Nanobody replacements at a helical surface of ribonuclease VapC

The target was VapC, a bacterial ribonuclease, and the binder was a 118-residue nanobody. Every structure and outcome here came from computation, so the rankings reflect predicted interfaces and not measured affinities.

Target sequence: MAARYLLDTNILSHLVREPQGVVARRIAKLGEEKVCTSIVVACELRYGAAKRGSAKLTKQVEAILGAIEILPFEADADRHYAAIRSALERKGTSIGANDMLIAAHARAVDAVCVTDNQAEFKRVPSLKTENWLA

Starting nanobody: EVQLQASGGGLVQPGGSLRLSCAASGINLSYYLTSWYRQAPGKQREVVATITVFGKKHYQDSVEGRFTISRDMAKNTVYLQMNSLKPEDTAVYFCNAEEGNPDGEEYWGQGTQVTVSS

Modelled complex:
Amino acid sequence: MAARYLLDTNILSHLVREPQGVVARRIAKLGEEKVCTSIVVACELRYGAAKRGSAKLTKQVEAILGAIEILPFEADADRHYAAIRSALERKGTSIGANDMLIAAHARAVDAVCVTDNQAEFKRVPSLKTENWLA
Amino acid sequence: EVQLQASGGGLVQPGGSLRLSCAASGINLSYYLTSWYRQAPGKQREVVATITVFGKKHYQDSVEGRFTISRDMAKNTVYLQMNSLKPEDTAVYFCNAEEGNPDGEEYWGQGTQVTVSS
């Protein structure tokens, strides 16, 4: 079973701005069938475009999201979320609310969470991370 | 205004080669899945080759190994290199650019005629 890579919001934002940049080249090298993102990430990207009110950005976000498999947040991700949130609370640490959902999703589907914010995501127990912008 | 300008067709003998070009304006092909389709007289339009946003290439079985799709993003252009041409490759060839999402926009170029005849 080949590893899967779940791209976070910051990584996909870079891809939207730089469709021939480092993220795109990494996807091409790995094989696009191994790359996915979370519906939570899609929510964040669509919100960012809507908030800015840019028809151009909205079109670019939708084009990139249409080119990447978007995974639904379904059963078992909820159990991972509860475990992650409980573990972080016991340690007295926190991460962003949506980042917690993204981490739970990546862990539930046994994917590497691809992020440029490894400091935050490394707080999540048993989560594999990579930084494609390093 | 979005335009896809296909060119490079012509008359060629069996075994010959042609290179089709599709230059885009009004859109950046980096955000699009691009394809070459063909339509022979009396037949339905069929996909021949596709190159995804990330550069993965797909071919109809009948052309695999003979045709190569490629892009030059500095020129905002997609190509179809057609080698070992056969009479059954005779058709009007169309380029297409589409977004991957279900409500996404789709654009068609004008056709360019390819005729393979001795």

Residues are numbered sequentially along each chain, without an antibody numbering scheme. The target site combined nonpolar residues, including L15, A24, I27, I64, A67 and I68, with charged E32, E33, K59 and E62 and a loop carrying P19 and Q20. The nanobody met it with all three binding loops (CDR1 to CDR3) and framework residue M73. Each round was built on and compared with the current lead, initially the starting design.

Round 1. V53Y and F54N in CDR2, with E99L in CDR3, ranked far worse. Binder V53 had touched target A67, F54 had nestled among target L15, A24, I27, E32, A67 and I68, and E99 had formed a salt bridge with target K59. The variant could not be placed reliably. Losing both an aromatic ring and a charge pair was a plausible cause.

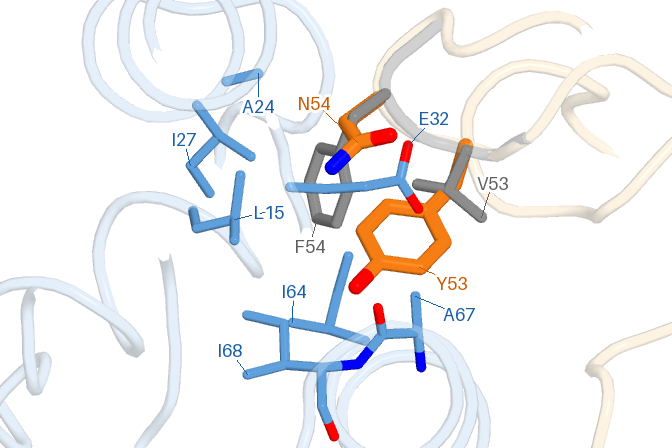
F54N and V53Y overlaid on the earlier pose near target L15, I27 and A67, with old side chains gray, new ones orange and target residues blue. Only one of the repeated predictions is pictured each time, with dashes for its possible hydrogen bonds; the text counts only contacts that most of the models share.

Round 2. H58N in CDR2 and E105D in CDR3 ranked better and became the current lead. The shorter acid at binder position 105 kept the salt bridge to target K59, while position 58 had no consistent contact either way. Binder K56 lost its salt bridge to target E33, so the contacts did not explain the gain.

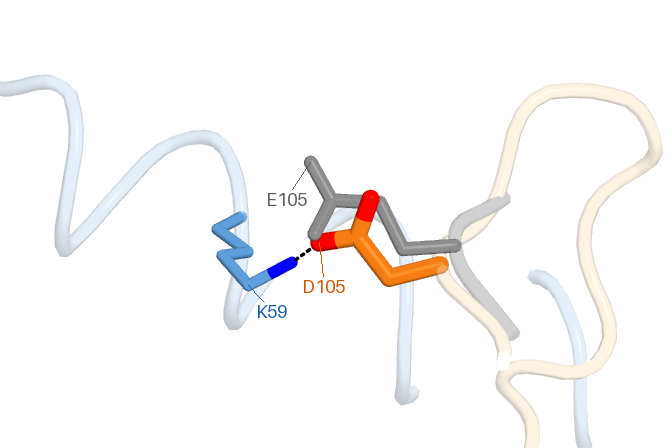
E105D beside target K59.

Round 3. With V53L in CDR2 and E98K and G100E in CDR3, predicted affinity increased, and all three were carried forward. Binder L53 kept the contact with target A67, and position 98 stayed off the interface. G100 had only grazed target G66, whereas E100 rested against A67. The larger side chains may have covered this helix more fully, though neither was tested alone.

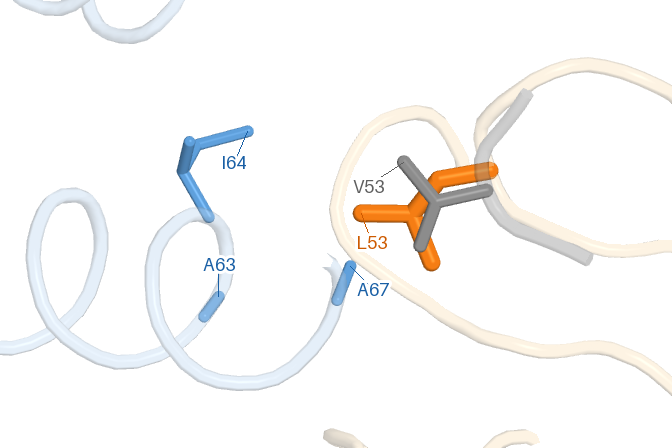
V53L near target A63, I64 and A67.

Round 4. Y32F and T34Q in CDR1, with K57T in CDR2, were predicted to be advantageous and joined the current lead. None of these binder positions consistently touched the target before or after. An indirect effect on loop shape was possible, but the contacts offered no explanation.

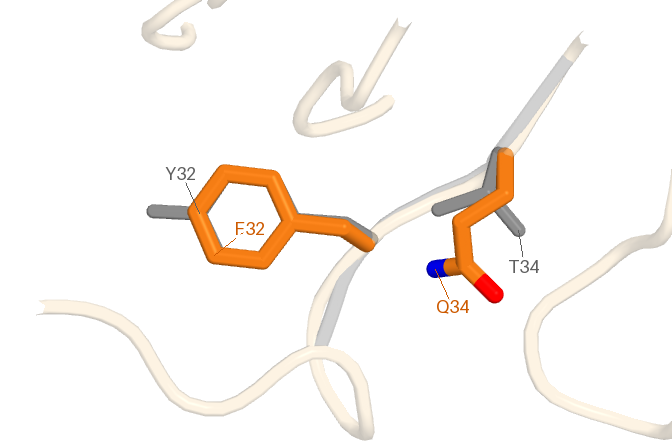
Y32F and T34Q, with no target residue close enough to draw.

Round 5. S30N in CDR1, L53V and N101I in CDR3 ranked far worse. Binder N30 retained serine's contacts with target P19 and Q20, including the hydrogen bond to Q20. V53 still touched target A67, and I101, like asparagine, lay against target E62. Binder E100 lost its contact with A67, perhaps reflecting a shift in CDR3.

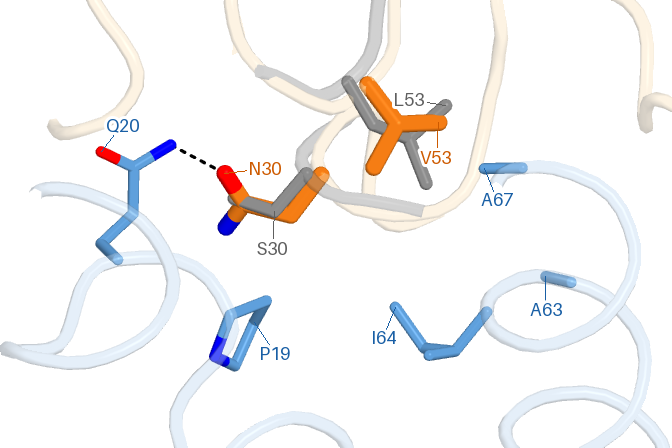
S30N and L53V near target P19, Q20 and A67.

Round 6. Predicted affinity decreased with S30G, L53M and N101A. Lacking a hydroxyl, binder G30 lost the hydrogen bond to target Q20 and only brushed the P19–Q20 loop, while A101 stayed against target E62. Binder M53 reached target I64 as well as A67, and binder N28 gained a hydrogen bond to Q20, but these additions apparently did not compensate.

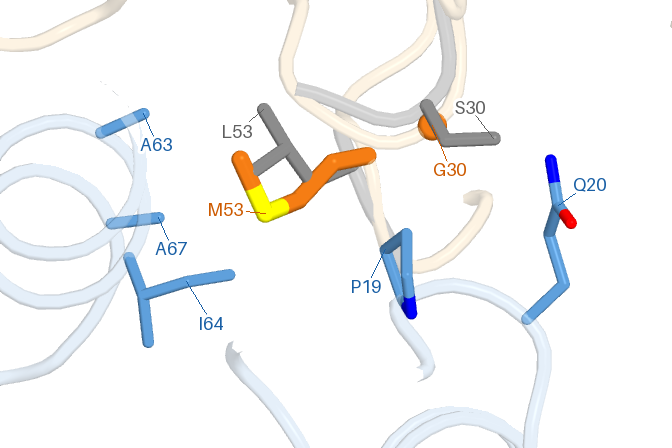
L53M and S30G near target I64, A67, P19 and Q20.

Round 7. S30I, with T52F and K56N in CDR2, was predicted to destabilize the complex greatly. Binder I30 still touched target P19 and Q20 but had no hydroxyl for hydrogen bonding. F52 gave up threonine's hydrogen bond to target E32 and scarcely reached it, although N56 kept lysine's contact there. Binder Y31 also lost target I64. Removing two polar links probably contributed.

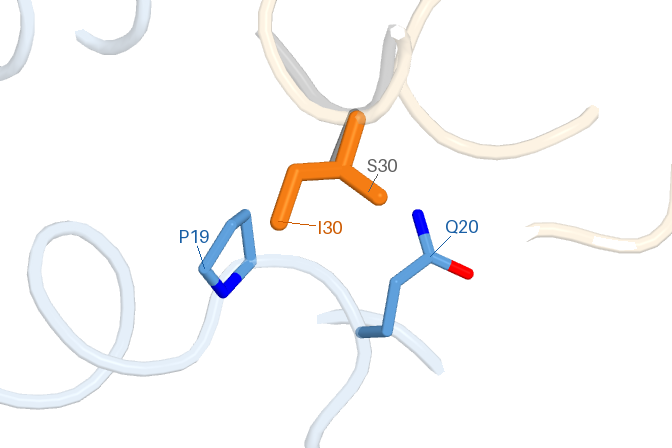
S30I beside target P19 and Q20.

Round 8. S30A, T52N and N101H together ranked far worse. Binder A30 stayed against the target loop without the hydrogen bond to Q20. N52 still hydrogen-bonded to target E32 but lacked threonine's close packing, suggesting that the bond alone was insufficient. H101 remained at target E62, while binder E100 lost target A67.

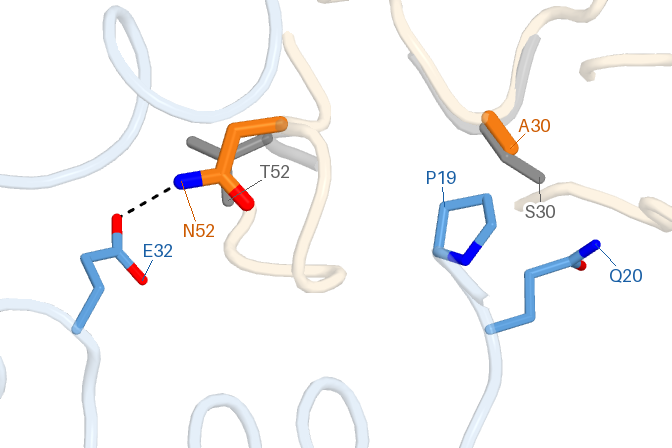
S30A and T52N near target P19, Q20 and E32.

Round 9. L53D, E99L and N101G were predicted to be highly damaging. The original binder residues had contacted target A67, K59 and E62, respectively, but the variant had no dependable binding mode. Placing a charge beside nonpolar A67 while removing an acidic partner of K59 was a likely burden.

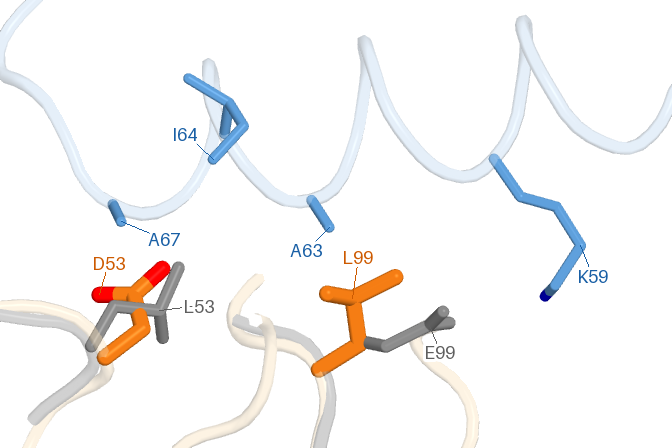
L53D and E99L overlaid on the earlier pose near target A67 and K59.

Round 10. For F54S with N101L, predicted affinity decreased sharply. No trustworthy complex emerged. Serine was probably too small and polar to fill the space that binder F54 had occupied among target L15, I27 and I68, though replacing N101 beside target E62 may also have mattered.

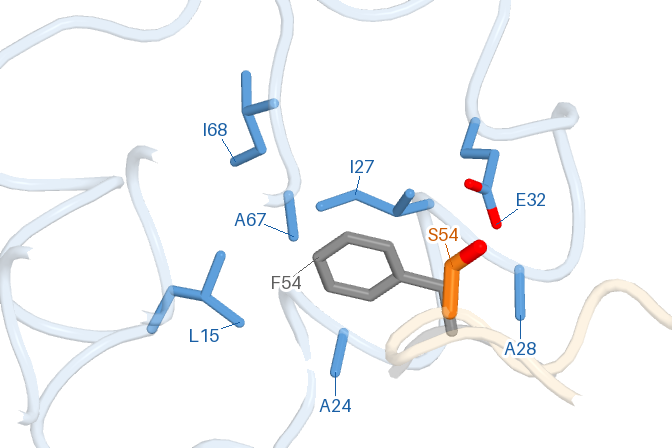
F54S overlaid on the earlier pose among target L15, A24, I27 and I68.

Round 11. The pair K56G and E99W ranked far worse. Binder G56 exchanged side-chain contact with target E32 for a backbone hydrogen bond. W99 lay against target K59 and A63 but could not form glutamate's salt bridge, and binder Y31 lost target I64. Added bulk seemed a poor substitute for charge pairing.

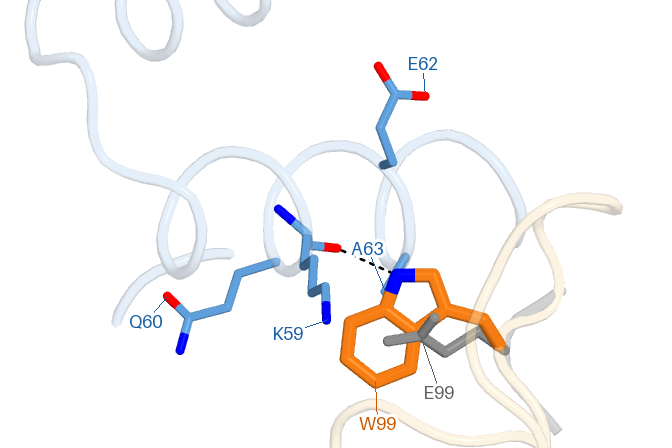
E99W near target K59, Q60, E62 and A63.

Round 12. Y31L in CDR1, with F54Y, was predicted to destabilize the complex severely. Binder Y31 had hydrogen-bonded to the backbone of target V16 and touched P19, Q60 and I64; the variant's placement was uncertain. Leucine could not supply that side-chain bond, and the added hydroxyl at 54 may have suited its largely nonpolar pocket poorly.

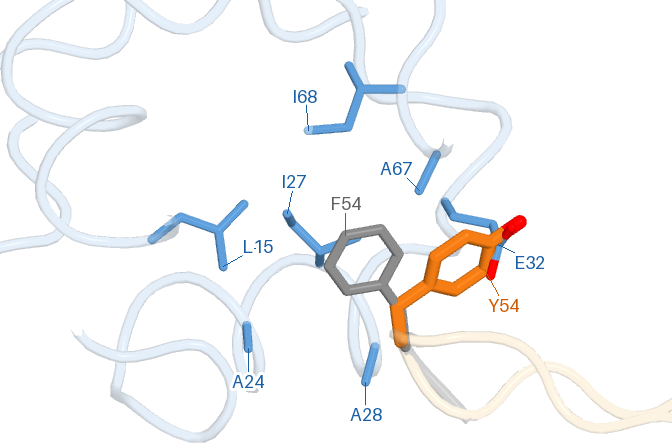
F54Y overlaid on the earlier pose among target L15, A24, I27 and I68.

Round 13. L33A in CDR1, T52S and N101S ranked worse. Binder position 33 remained off the interface, and S101 stayed against target E62. S52 kept the hydrogen bond to target E32 but lost the packing, possibly for want of threonine's methyl group. Binder L53 gained contact with target I64, without a net benefit.

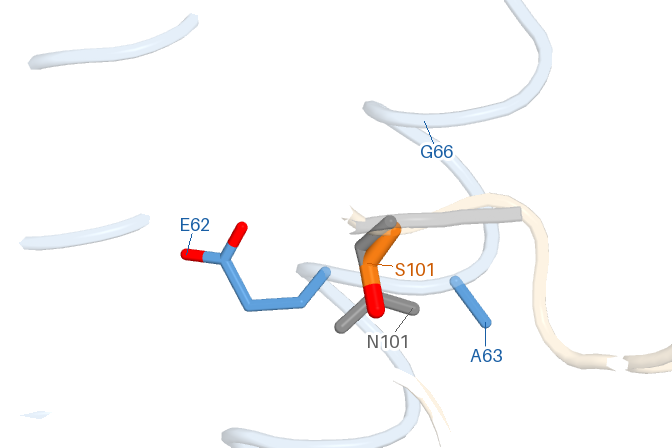
N101S near target E62, A63 and G66.

Round 14. L53V, F54S and N101D brought a large decrease in predicted affinity. The model could not settle on a binding mode. Both CDR2 replacements shrank side chains that had covered target A67, and aspartate at binder position 101 may have been repelled by target E62.

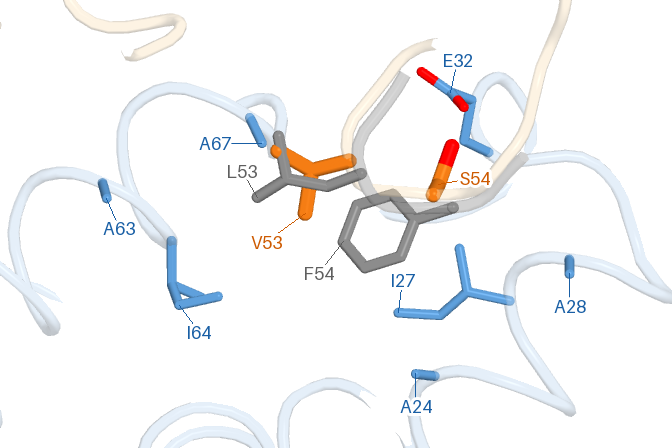
F54S and L53V overlaid on the earlier pose near target I27, E32 and A67.

Round 15. T52S, L53I and N101S were predicted to be damaging. Binder I53 preserved the contact with target A67, and S101 the one with target E62. S52 again hydrogen-bonded to target E32 without threonine's packing. The two serine replacements shared with round 13 were suspects, but could not be separated.

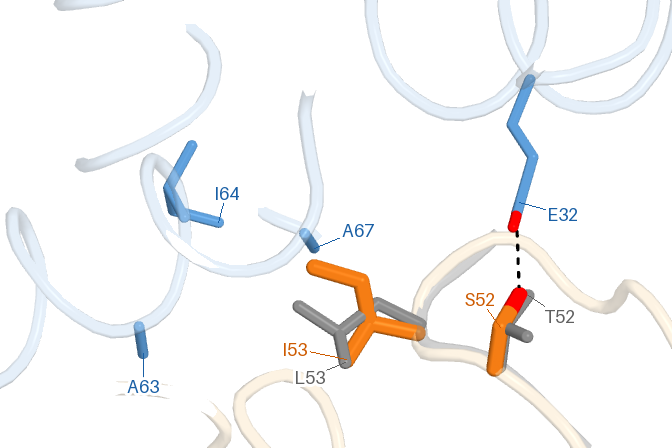
L53I and T52S near target A67 and E32.

Round 16. Y31F, T52Y and N101T ranked far worse. Binder F31 kept target P19, Q60 and I64 and added A63, but lost the hydrogen bond to the V16 backbone. Y52 lost its bond to target E32 and hardly touched it, and binder F54 also lost E32; T101 stayed at target E62. Ring contacts apparently could not replace the hydrogen bonds.

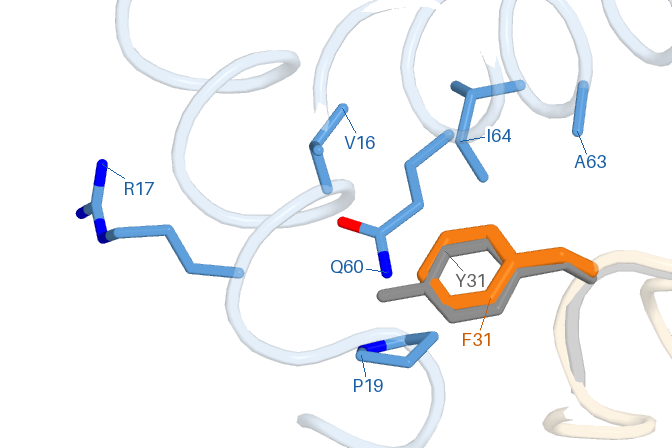
Y31F near target V16, P19, Q60 and I64.

The best design was the lead from round 4, carrying Y32F, T34Q, V53L, K57T, H58N, E98K, G100E and E105D. It ranked far better than the start and had a confidently predicted interface.

Final nanobody: EVQLQASGGGLVQPGGSLRLSCAASGINLSYFLQSWYRQAPGKQREVVATITLFGKTNYQDSVEGRFTISRDMAKNTVYLQMNSLKPEDTAVYFCNAKEENPDGDEYWGQGTQVTVSS

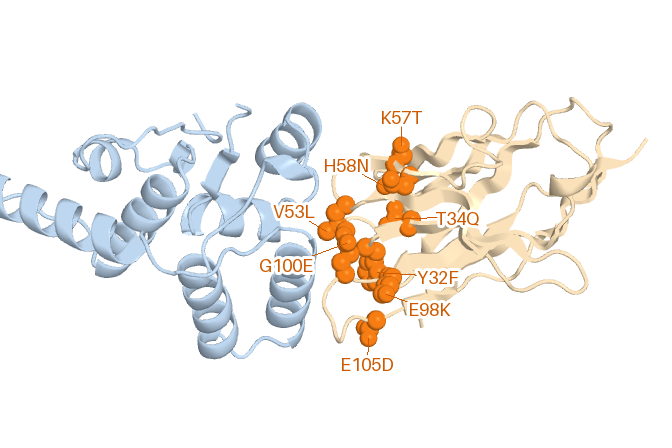
The final complex, with the target pale blue, the binder pale orange and side chains differing from the start as orange spheres.

Because replacements always came in groups, preferences at single positions remained inferences. The predictions favored a phenylalanine at binder position 54 in the pocket around target L15, A24, I27 and I68, with L53 and E100 covering target A67. Around this center they favored hydroxyl-bearing binder residues: S30 for target Q20, Y31 for the V16 backbone and T52 for E32, which binder K56 also touched. Acids at binder positions 99 and 105 suited target K59. N101 beside target E62 was best retained, although its role was never isolated.

The predictions argued against polar groups at binder position 54, an acid at 53, large rings at 52 and loss of the charge at 99. They also disfavored trading the hydrogen bonds at 30, 31 and 52 for nonpolar contact.